# Fitting a nanobody to a YbjN domain-containing protein

How does a binder cover an oily patch while satisfying the polar groups around it? This site, on a YbjN domain-containing protein from Nevskiaceae, sets aromatic and aliphatic side chains on β-strands, next to loops bearing amides and charges.

Target sequence: MTATELLNSLSPDDVAEALRKAGYRASLGDTPSGPQIQSAAQGLGFFVAFGNELPSEVGRYADFSFHCWIAIEGSLPAGLIEGWNEGKRFARLFRRNQLLVLTMDVLVAGGVAPGNLQAQIEIWDRVIQDFLHHLKRPVSNSASSNASHGAPEAAPASAASA

Starting nanobody: EVQLQESGGGLVQAGGSLRLSCAASGSISNIESMGWYRQAPGKQREVVAVITSFGAEIYVDSVKGRFTISRDNAKNTVYLQMNSLKPEDTAVYYCNVDYKDPDRPSEWGKGTLVTVSS

Predicted complex (target, then binder):
Amino acid sequence: MTATELLNSLSPDDVAEALRKAGYRASLGDTPSGPQIQSAAQGLGFFVAFGNELPSEVGRYADFSFHCWIAIEGSLPAGLIEGWNEGKRFARLFRRNQLLVLTMDVLVAGGVAPGNLQAQIEIWDRVIQDFLHHLKRPVSNSASSNASHGAPEAAPASAASA
Amino acid sequence: EVQLQESGGGLVQAGGSLRLSCAASGSISNIESMGWYRQAPGKQREVVAVITSFGAEIYVDSVKGRFTISRDNAKNTVYLQMNSLKPEDTAVYYCNVDYKDPDRPSEWGKGTLVTVSS
């Protein structure tokens, strides 16, 4: 029986190589705020930022995060963010001013099997696919076929019933 | 506390260039991102470009390939190089700072007017 080698930390090169093996472009750069990797999935730009650097090993990290930041043009449909966070796992969605931010954290501290990194990349690809679908949901169509949209749920019906 | 000083706005003909600057002073170690927003007459303020603490650059589609955001960390200054300007770029441009602490309100500059004549 062959023991599985565990990954307790990652370098930016490790993540860039894993992205390339998964079929993504990976442009690794150094910034004053730390290393980052720029990439794209399904026509949507994303980047990888690195989190906690190991105190005894410069350039090795216990965690990193995927980020997709999108400029909002016009108004954001009501309930878009809440609907994502209620209905989706793995990645959180929030607004900063006129930016829509999707992020997914990956932790390897404590040890993971080498295949875990590929699995995380596959999850992120699915997250991006779901996110693109979520952004394209028609507001008027969701109202036309759903009984929950036939009554104003947040309306001041409680104030009217008083 | 952070103070934002904008400069570089003005009047320019279509096809021209301008470079906006925004110097931030104060405690900048808590900054998540710096960026530029614009507001044209009668419109809501819109994002133009943002540079994150991780160095990622985010642009609205209408300015991609024409505008470049950059940051000089030694001077705590963010720049917006605006090339191939169009009359549609006419607006007041505001510098913005967002903090890592979500309970801390973001900071806004007073704005600098950019007018692009046709």
């Amino acid at each position: 029986m062959t023991a599985t080698e565990l990954l307790n930390s990652l370098s930016p090169d490790d993540v860039a190589e894993a992205l390339r093996k998964a079929g993504y472009r990976a442009s690794l750069g150094d910034t004053p705020s730390g290393p980052q990797i720029q990439s794209a999935a399904q026509g949507l730009g994303f980047f990888v930022a690195f989190g906690n650097e190991l105190p005894s090993e410069v350039g090795r990290y216990a965690d990193f995060s995927f980020h997709c930041w999108i400029a909002i043009e016009g108004s954001l449909p009501a309930g878009l963010i809440e609907g994502w966070n209620e209905g989706k796992r793995f990645a959180r969605l929030f607004r900063r001013n006129q930016l829509l931010v999707l992020t997914m954290d990956v932790l390897v501290a404590g040890g993971v099997a080498p295949g875990n990194l590929q699995a995380q990349i596959e999850i992120w690809d699915r997250v991006i696919q779901d996110f693109l679908h979520h952004l394209k949901r028609p507001v008027s169509n969701s109202a036309s076929s759903n009984a929950s949209h036939g009554a104003p749920e947040a309306a001041p019906a409680s104030a009217a019933s008083a | 506390e952070v103070q934002l000083q904008e400069s570089g706005g003005g009047l320019v003909q279509a096809g021209g260039s301008l470079r906006l600057s925004c110097a931030a002073s104060g405690s900048i170690s808590n900054i998540e991102s710096m960026g530029w927003y614009r507001q044209a007459p009668g419109k809501q303020r819109e994002v133009v470009a943002v540079i994150t603490s991780f160095g990622a650059e985010i642009y609205v589609d209408s300015v991609k390939g024409r505008f470049t955001i950059s940051r000089d960390n030694a001077k705590n200054t963010v720049y917006l190089q605006m090339n191939s300007l169009k009359p549609e770029d006419t607006a007041v441009y505001y510098c913005n700072v967002d903090y890592k602490d979500p309970d801390r309100p973001s900071e806004w500059g007073k704005g600098t007017l950019v007018t692009v004549s046709s």

Every structure and change in binding described here is a computed prediction rather than a measurement. Residues are numbered sequentially along each chain, not by an antibody scheme. Each trial makes substitutions in the incumbent, the best binder so far.

## Trial 1: Y99K

Binder Tyr99, in CDR3, makes a backbone hydrogen bond to target Arg96. If it becomes lysine, does binding suffer?

Result: Yes, predicted binding suffers, and the starting design stays. The pose shifts and Lys99 only grazes Arg96, perhaps because their positive charges repel.

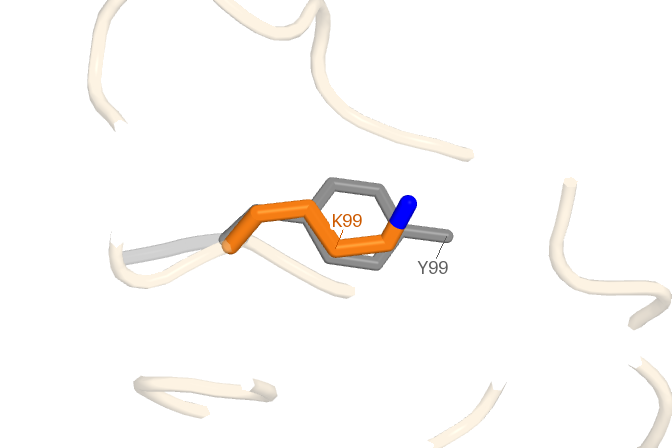
Y99K, with the old side chain gray and the new orange; target residues, blue in these close-ups, are too distant to appear here. These views use one predicted model apiece and draw its polar contacts as dashes; the text follows the consensus of the predictions, so the two can differ.

## Trial 2: G55S and I58S

In the binder's CDR2, Gly55 brushes target Thr31 and Gln36, while Ile58 rests against target Trp69. What outcome should we expect from serine at both positions?

Result: Binding is likely much impaired, and the incumbent stays. No reliable pose emerges. Losing a hydrophobic side chain or glycine's flexibility could each be responsible.

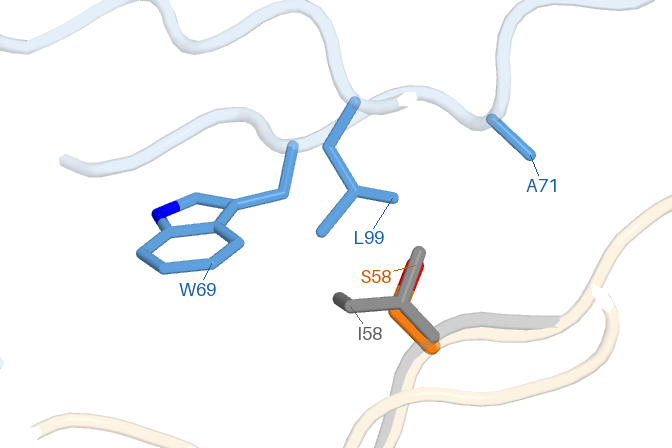
I58S, laid onto the incumbent's pose beside target Trp69, Ala71 and Leu99.

## Trial 3: S53Y and G55I

Binder Ser53, in CDR2, makes a backbone hydrogen bond to target Ser33, and binder Gly55 skims target Thr31 and Gln36. Do tyrosine and isoleucine here help, hurt or make no difference?

Result: They hurt predicted binding badly and are dropped. The binder cannot be placed with confidence. Added bulk may crowd the target's loop, though neither substitution is tested alone.

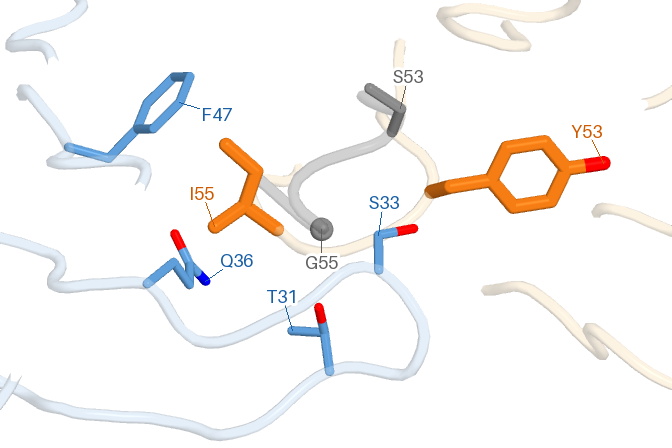
S53Y and G55I, laid onto the incumbent's pose near target Thr31, Ser33, Gln36 and Phe47.

## Trial 4: S33Y

The binder's own Ser33, in CDR1, hardly reaches target Trp69. Is binding preserved, improved or reduced with tyrosine?

Result: Predicted binding improves, and S33Y joins the incumbent. Tyr33 lies against target Trp69 and Leu99 and hydrogen-bonds to Asn97. The pose shifts: binder Thr52 meets target Phe47, binder Phe54 gains a backbone hydrogen bond to target Gln36, and binder Tyr37 leaves Asn97. Tyrosine plausibly suits this boundary because its ring covers nonpolar surface while its hydroxyl meets an amide.

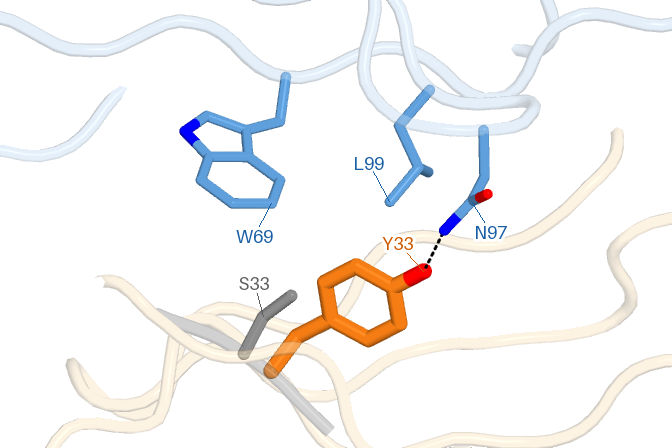
S33Y with target Trp69, Asn97 and Leu99.

## Trial 5: T52A

Binder Thr52, in CDR2, now sits against target Phe47 and Trp69. Does an alanine version bind better than the incumbent?

Result: No, predicted binding declines steeply, so threonine stays. There is no dependable pose to inspect, but alanine may be too small to fill the space beside those rings.

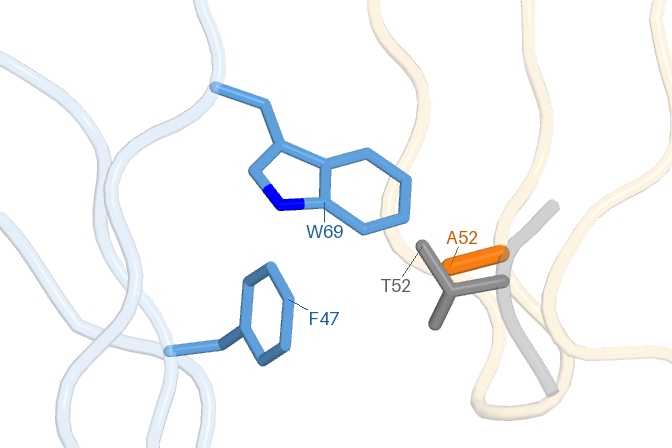
T52A with target Phe47 and Trp69.

## Trial 6: Y59K

Binder Tyr59, in CDR2, has only glancing contact with target Ala71. Would binding suffer with lysine there?

Result: Yes, it is predicted to suffer, and tyrosine stays. Lys59 makes a backbone hydrogen bond to Ser158 in the target's tail, while binder Gly55 loses its backbone bond to target Gln38. The tyrosine may help indirectly by supporting CDR2.

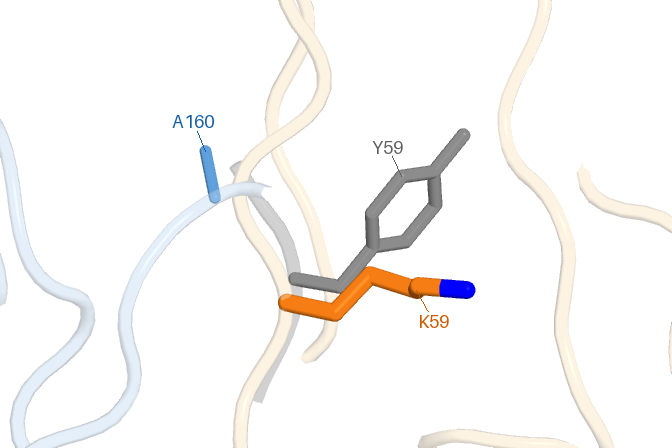
Y59K with target Ala160.

## Trial 7: Y99G

Binder Tyr99 still holds its backbone hydrogen bond to target Arg96. What should we expect from glycine at this CDR3 position?

Result: Binding is likely far weaker, and the incumbent stands. The backbone bond survives and binder Asp98 gains a hydrogen bond to target Asn97, but binder Glu32 and Thr52 lose their packing against target Arg96 and Phe47, respectively. Since lysine also falls short, the ring may help organize the binder's loops.

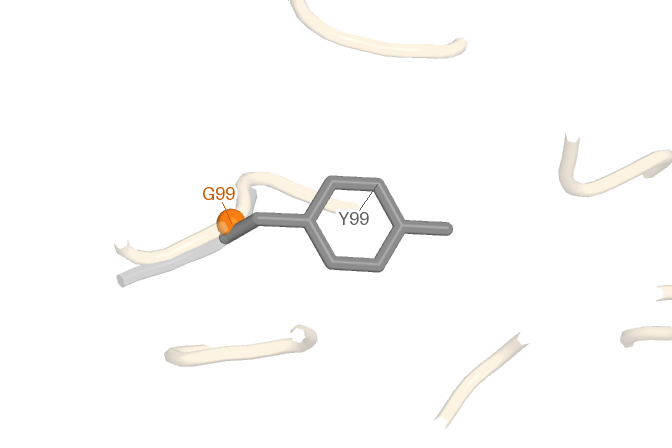
Y99G, with no target residue near enough to draw.

## Trial 8: N30G

Binder Asn30, in CDR1, has no lasting contact with the target. Is glycine helpful, harmful or neutral?

Result: Neutral in the prediction, so asparagine stays. Gly30 makes no lasting contact either, which probably explains the tolerance, although binder Thr52 slips off target Phe47.

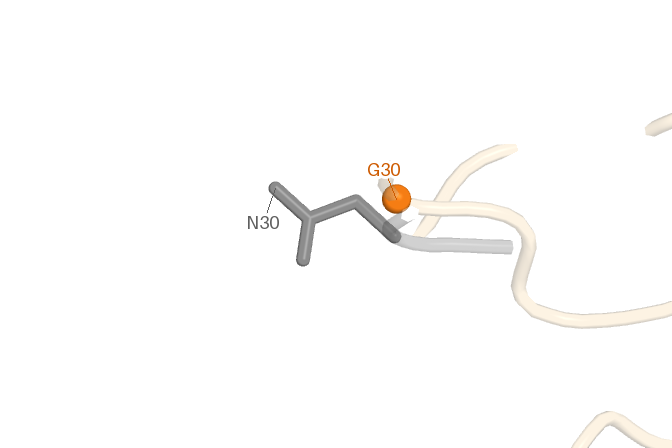
N30G, with no target residue close enough to show.

## Trial 9: E32G

Binder Glu32, in CDR1, leans on target Trp69 and Arg96. Is binding preserved, improved or reduced with glycine?

Result: Predicted binding is greatly reduced, and glutamate stays. Gly32 has no steady contact, although binder Tyr37 returns to target Asn97. Lost packing and a looser loop are both plausible costs.

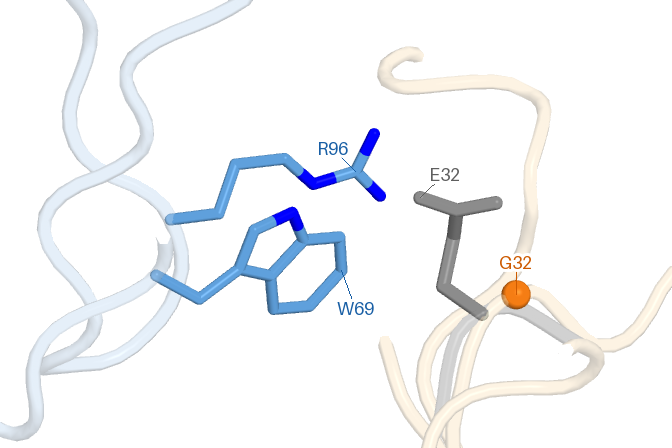
E32G with target Trp69 and Arg96.

## Trial 10: I58L and Y59F

In CDR2, binder Ile58 lies along target Trp69, Ile70 and Ala71, and binder Tyr59 grazes Ala71. Do leucine and phenylalanine improve on the incumbent?

Result: No, predicted binding declines sharply, and both are discarded. No trustworthy pose emerges. Leucine branches farther from the backbone than isoleucine and may fit this strand poorly, but the missing tyrosine hydroxyl could also matter.

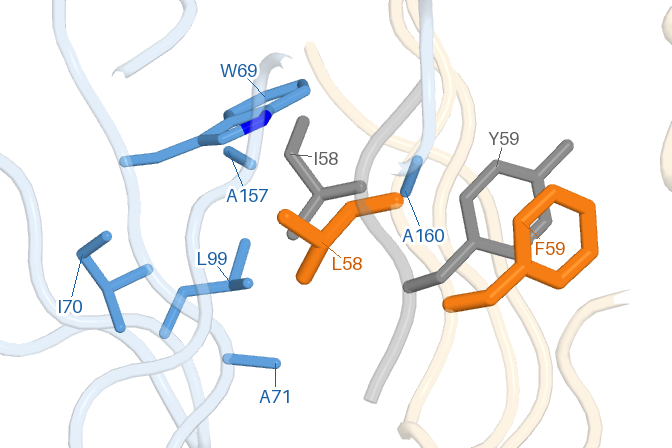
I58L and Y59F with target residues including Trp69, Ile70, Ala71 and Leu99.

## Trial 11: T52R and N96D

Binder Thr52 contacts target Phe47 and Trp69, while binder Asn96, in CDR3, just reaches target Asn97. If they become arginine and aspartate, does binding suffer?

Result: Yes, modelled binding suffers, and the incumbent stays. Arg52 keeps the ring contacts and hydrogen-bonds to target Gln36, while Asp96 has no steady partner. The shifted pose adds hydrogen bonds to target Glu73 and Asn97, but binder Phe54 loses its backbone bond to Gln36 and trades target Ser33 and Ala49 for Thr31. That displacement may be the cost, and either substitution could cause it.

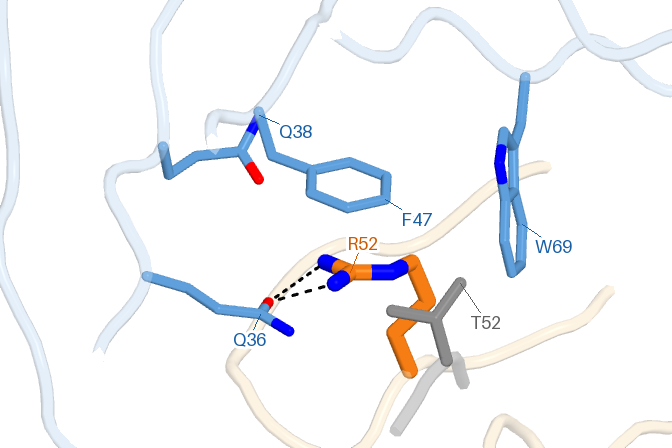
T52R with target Gln36, Gln38, Phe47 and Trp69.

## Trial 12: F54H and A56H

In CDR2, binder Phe54 nestles among target Ser33, Gln36, Phe47 and Ala49, with a backbone hydrogen bond to Gln36. Binder Ala56 touches Phe47. What is the expected outcome of histidine at both?

Result: Binding is likely improved, and the pair joins the incumbent. His54 keeps the same packing partners and hydrogen-bonds to the backbone of target Ser33. His56 lies against target Gln38, Gly45, Phe46 and Phe47 and hydrogen-bonds to Gln38, which loses its bond to the binder's Gly55 backbone. Polar rings seem to suit this mixed surface, though the credit cannot be divided.

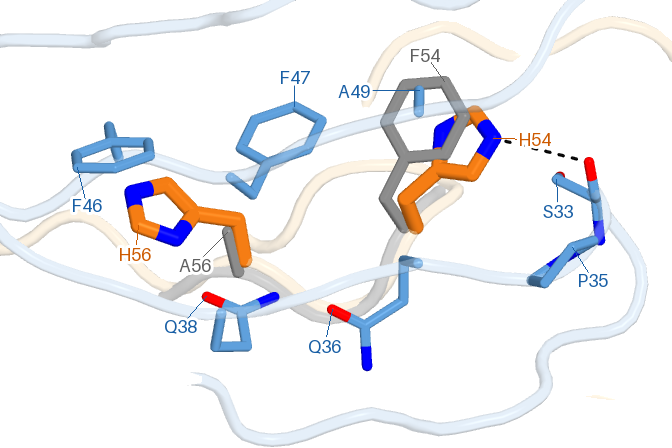
F54H and A56H with target residues including Ser33, Gln36, Gln38 and Phe47.

## Trial 13: I58V

Binder Ile58 covers target Trp69, Ile70 and Ala71. Is valine, one carbon smaller, helpful, harmful or neutral?

Result: It helps predicted binding and is carried forward. Val58 keeps those partners and adds target Leu99, although binder His56 loses its packing against target Gln38. Valine retains isoleucine's branching at the β-carbon and may settle more snugly.

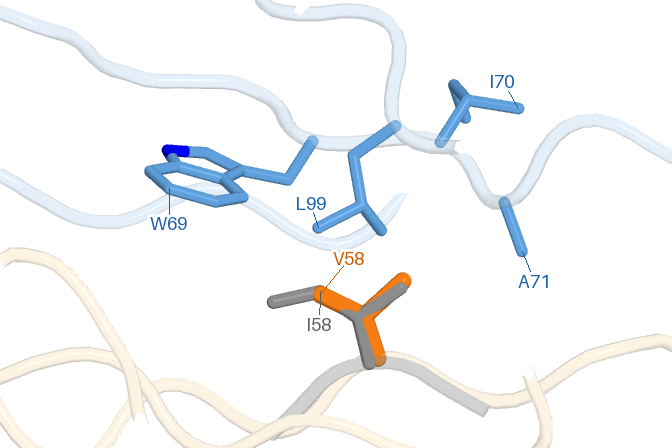
I58V with target Trp69, Ile70, Ala71 and Leu99.

## Trial 14: H54R

Binder His54 sits among target Ser33, Gln36, Phe47 and Ala49, hydrogen-bonded to that serine's backbone. Does arginine preserve, improve or reduce binding?

Result: Computed binding is severely reduced, so histidine stays. Arg54 keeps those contacts and adds backbone-mediated hydrogen bonds with target Phe50 and Gln38, while binder Ser106 loses its bond to target Asn97. The contacts do not explain so large a drop.

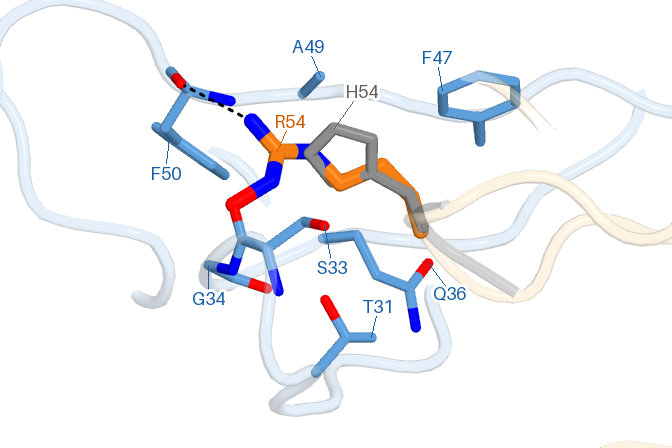
H54R with target residues including Ser33, Gln36, Phe47 and Phe50.

## Trial 15: E32V

Binder Glu32 rests on target Trp69 and Arg96 and now forms a salt bridge with the latter. Does a valine version bind better?

Result: No, predicted binding is on a par, and the incumbent stays. Val32 keeps the packing without the salt bridge, and binder Ser106 loses its bond to target Asn97. Set beside glycine's result, this suggests that packing matters more here than charge.

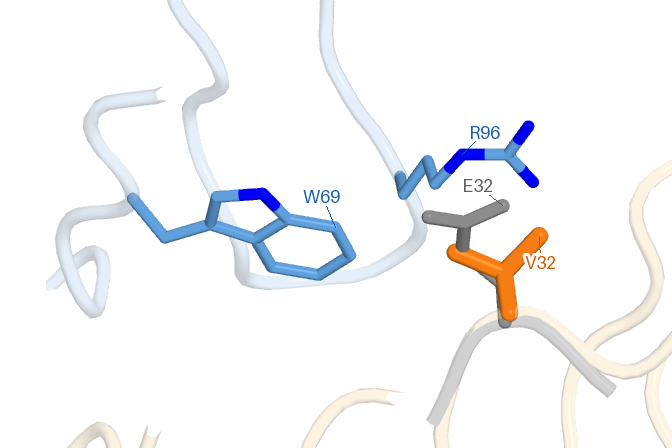
E32V with target Trp69 and Arg96.

## Trial 16: V58G

Binder Val58 fits against target Trp69, Ile70, Ala71 and Leu99. Would binding suffer with glycine?

Result: Yes, predicted binding suffers greatly, and valine stays. The variant finds no convincing pose. Glycine probably empties a hydrophobic contact and loosens the backbone.

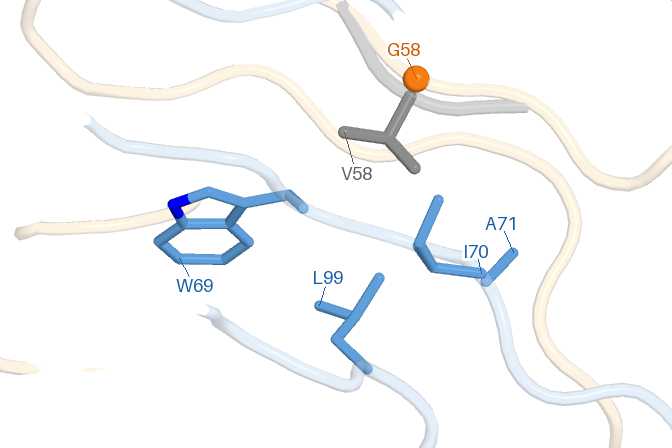
V58G, laid onto the incumbent's pose beside target Trp69, Ile70, Ala71 and Leu99.

## Trial 17: D98Q

Binder Asp98, in CDR3, forms a salt bridge with target Arg96. What should we expect from glutamine?

Result: Binding is likely impaired, and aspartate stays. Gln98 touches Arg96 but cannot pair with its charge. Binder Glu32 also loses its packing and salt bridge there, and binder Val58 leaves target Leu99. Aspartate may hold the arginine in place for its neighbours.

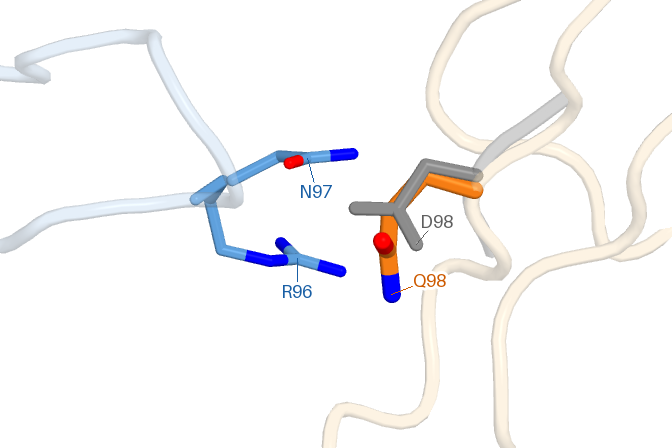
D98Q with target Arg96 and Asn97.

## Trial 18: T52N

Binder Thr52 now rests against target Trp69. Does asparagine help, hurt or make no difference?

Result: It makes little predicted difference, so threonine stays. Asn52 keeps the Trp69 contact and hydrogen-bonds to target Gln36. Losses elsewhere, including binder Glu32's salt bridge, may offset the gains.

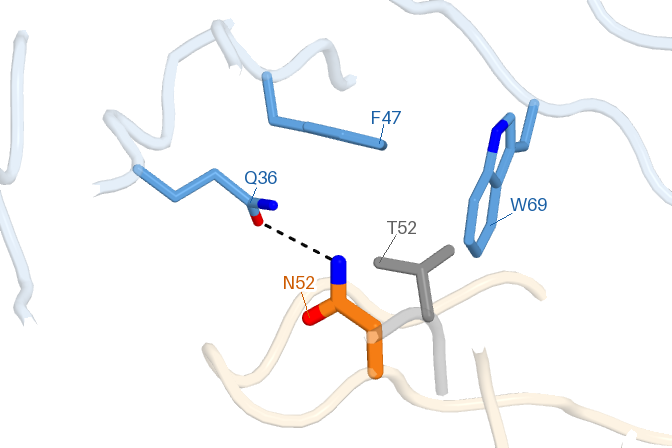
T52N with target Gln36, Phe47 and Trp69.

## What this target wants from a binder

The best design carries S33Y, F54H, A56H and I58V. It is predicted to bind far better than the start, with a confidently modelled interface.

Final sequence: EVQLQESGGGLVQAGGSLRLSCAASGSISNIEYMGWYRQAPGKQREVVAVITSHGHEVYVDSVKGRFTISRDNAKNTVYLQMNSLKPEDTAVYYCNVDYKDPDRPSEWGKGTLVTVSS

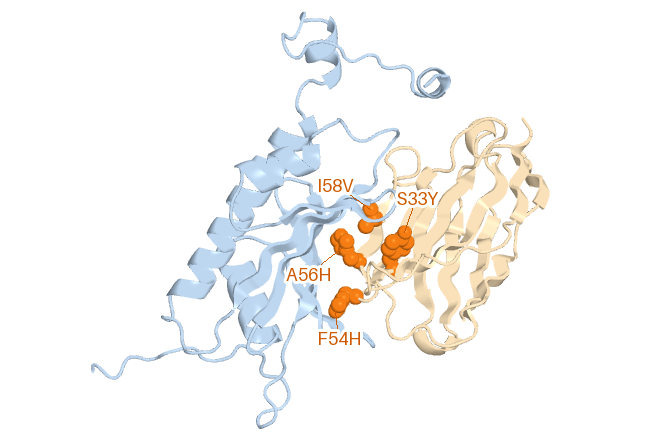
The final complex, with the target pale blue, the binder pale orange and the substituted side chains as orange spheres.

The predictions favor covering target Trp69 and Leu99 with closely fitted side chains. On the binder, that means tyrosine at 33, a β-branched hydrophobic residue at 58, preferably valine, and enough side chain at 32 to pack, whether glutamate or valine. Position 52 accepts a modest polar residue, threonine or asparagine.

Around target Phe47, they favor the histidine pair at binder positions 54 and 56, which combines packing with hydrogen bonding. Near target Arg96, they favor keeping binder Asp98 for its charge and Tyr99 beside it.

They disfavor glycine at binder positions 32, 58 or 99, alanine at 52, arginine at 54, lysine at 59 or 99, and bulk at 53 and 55 together. Extra hydrogen bonds alone do not assure better predicted binding, so look first for a side chain that fits the space.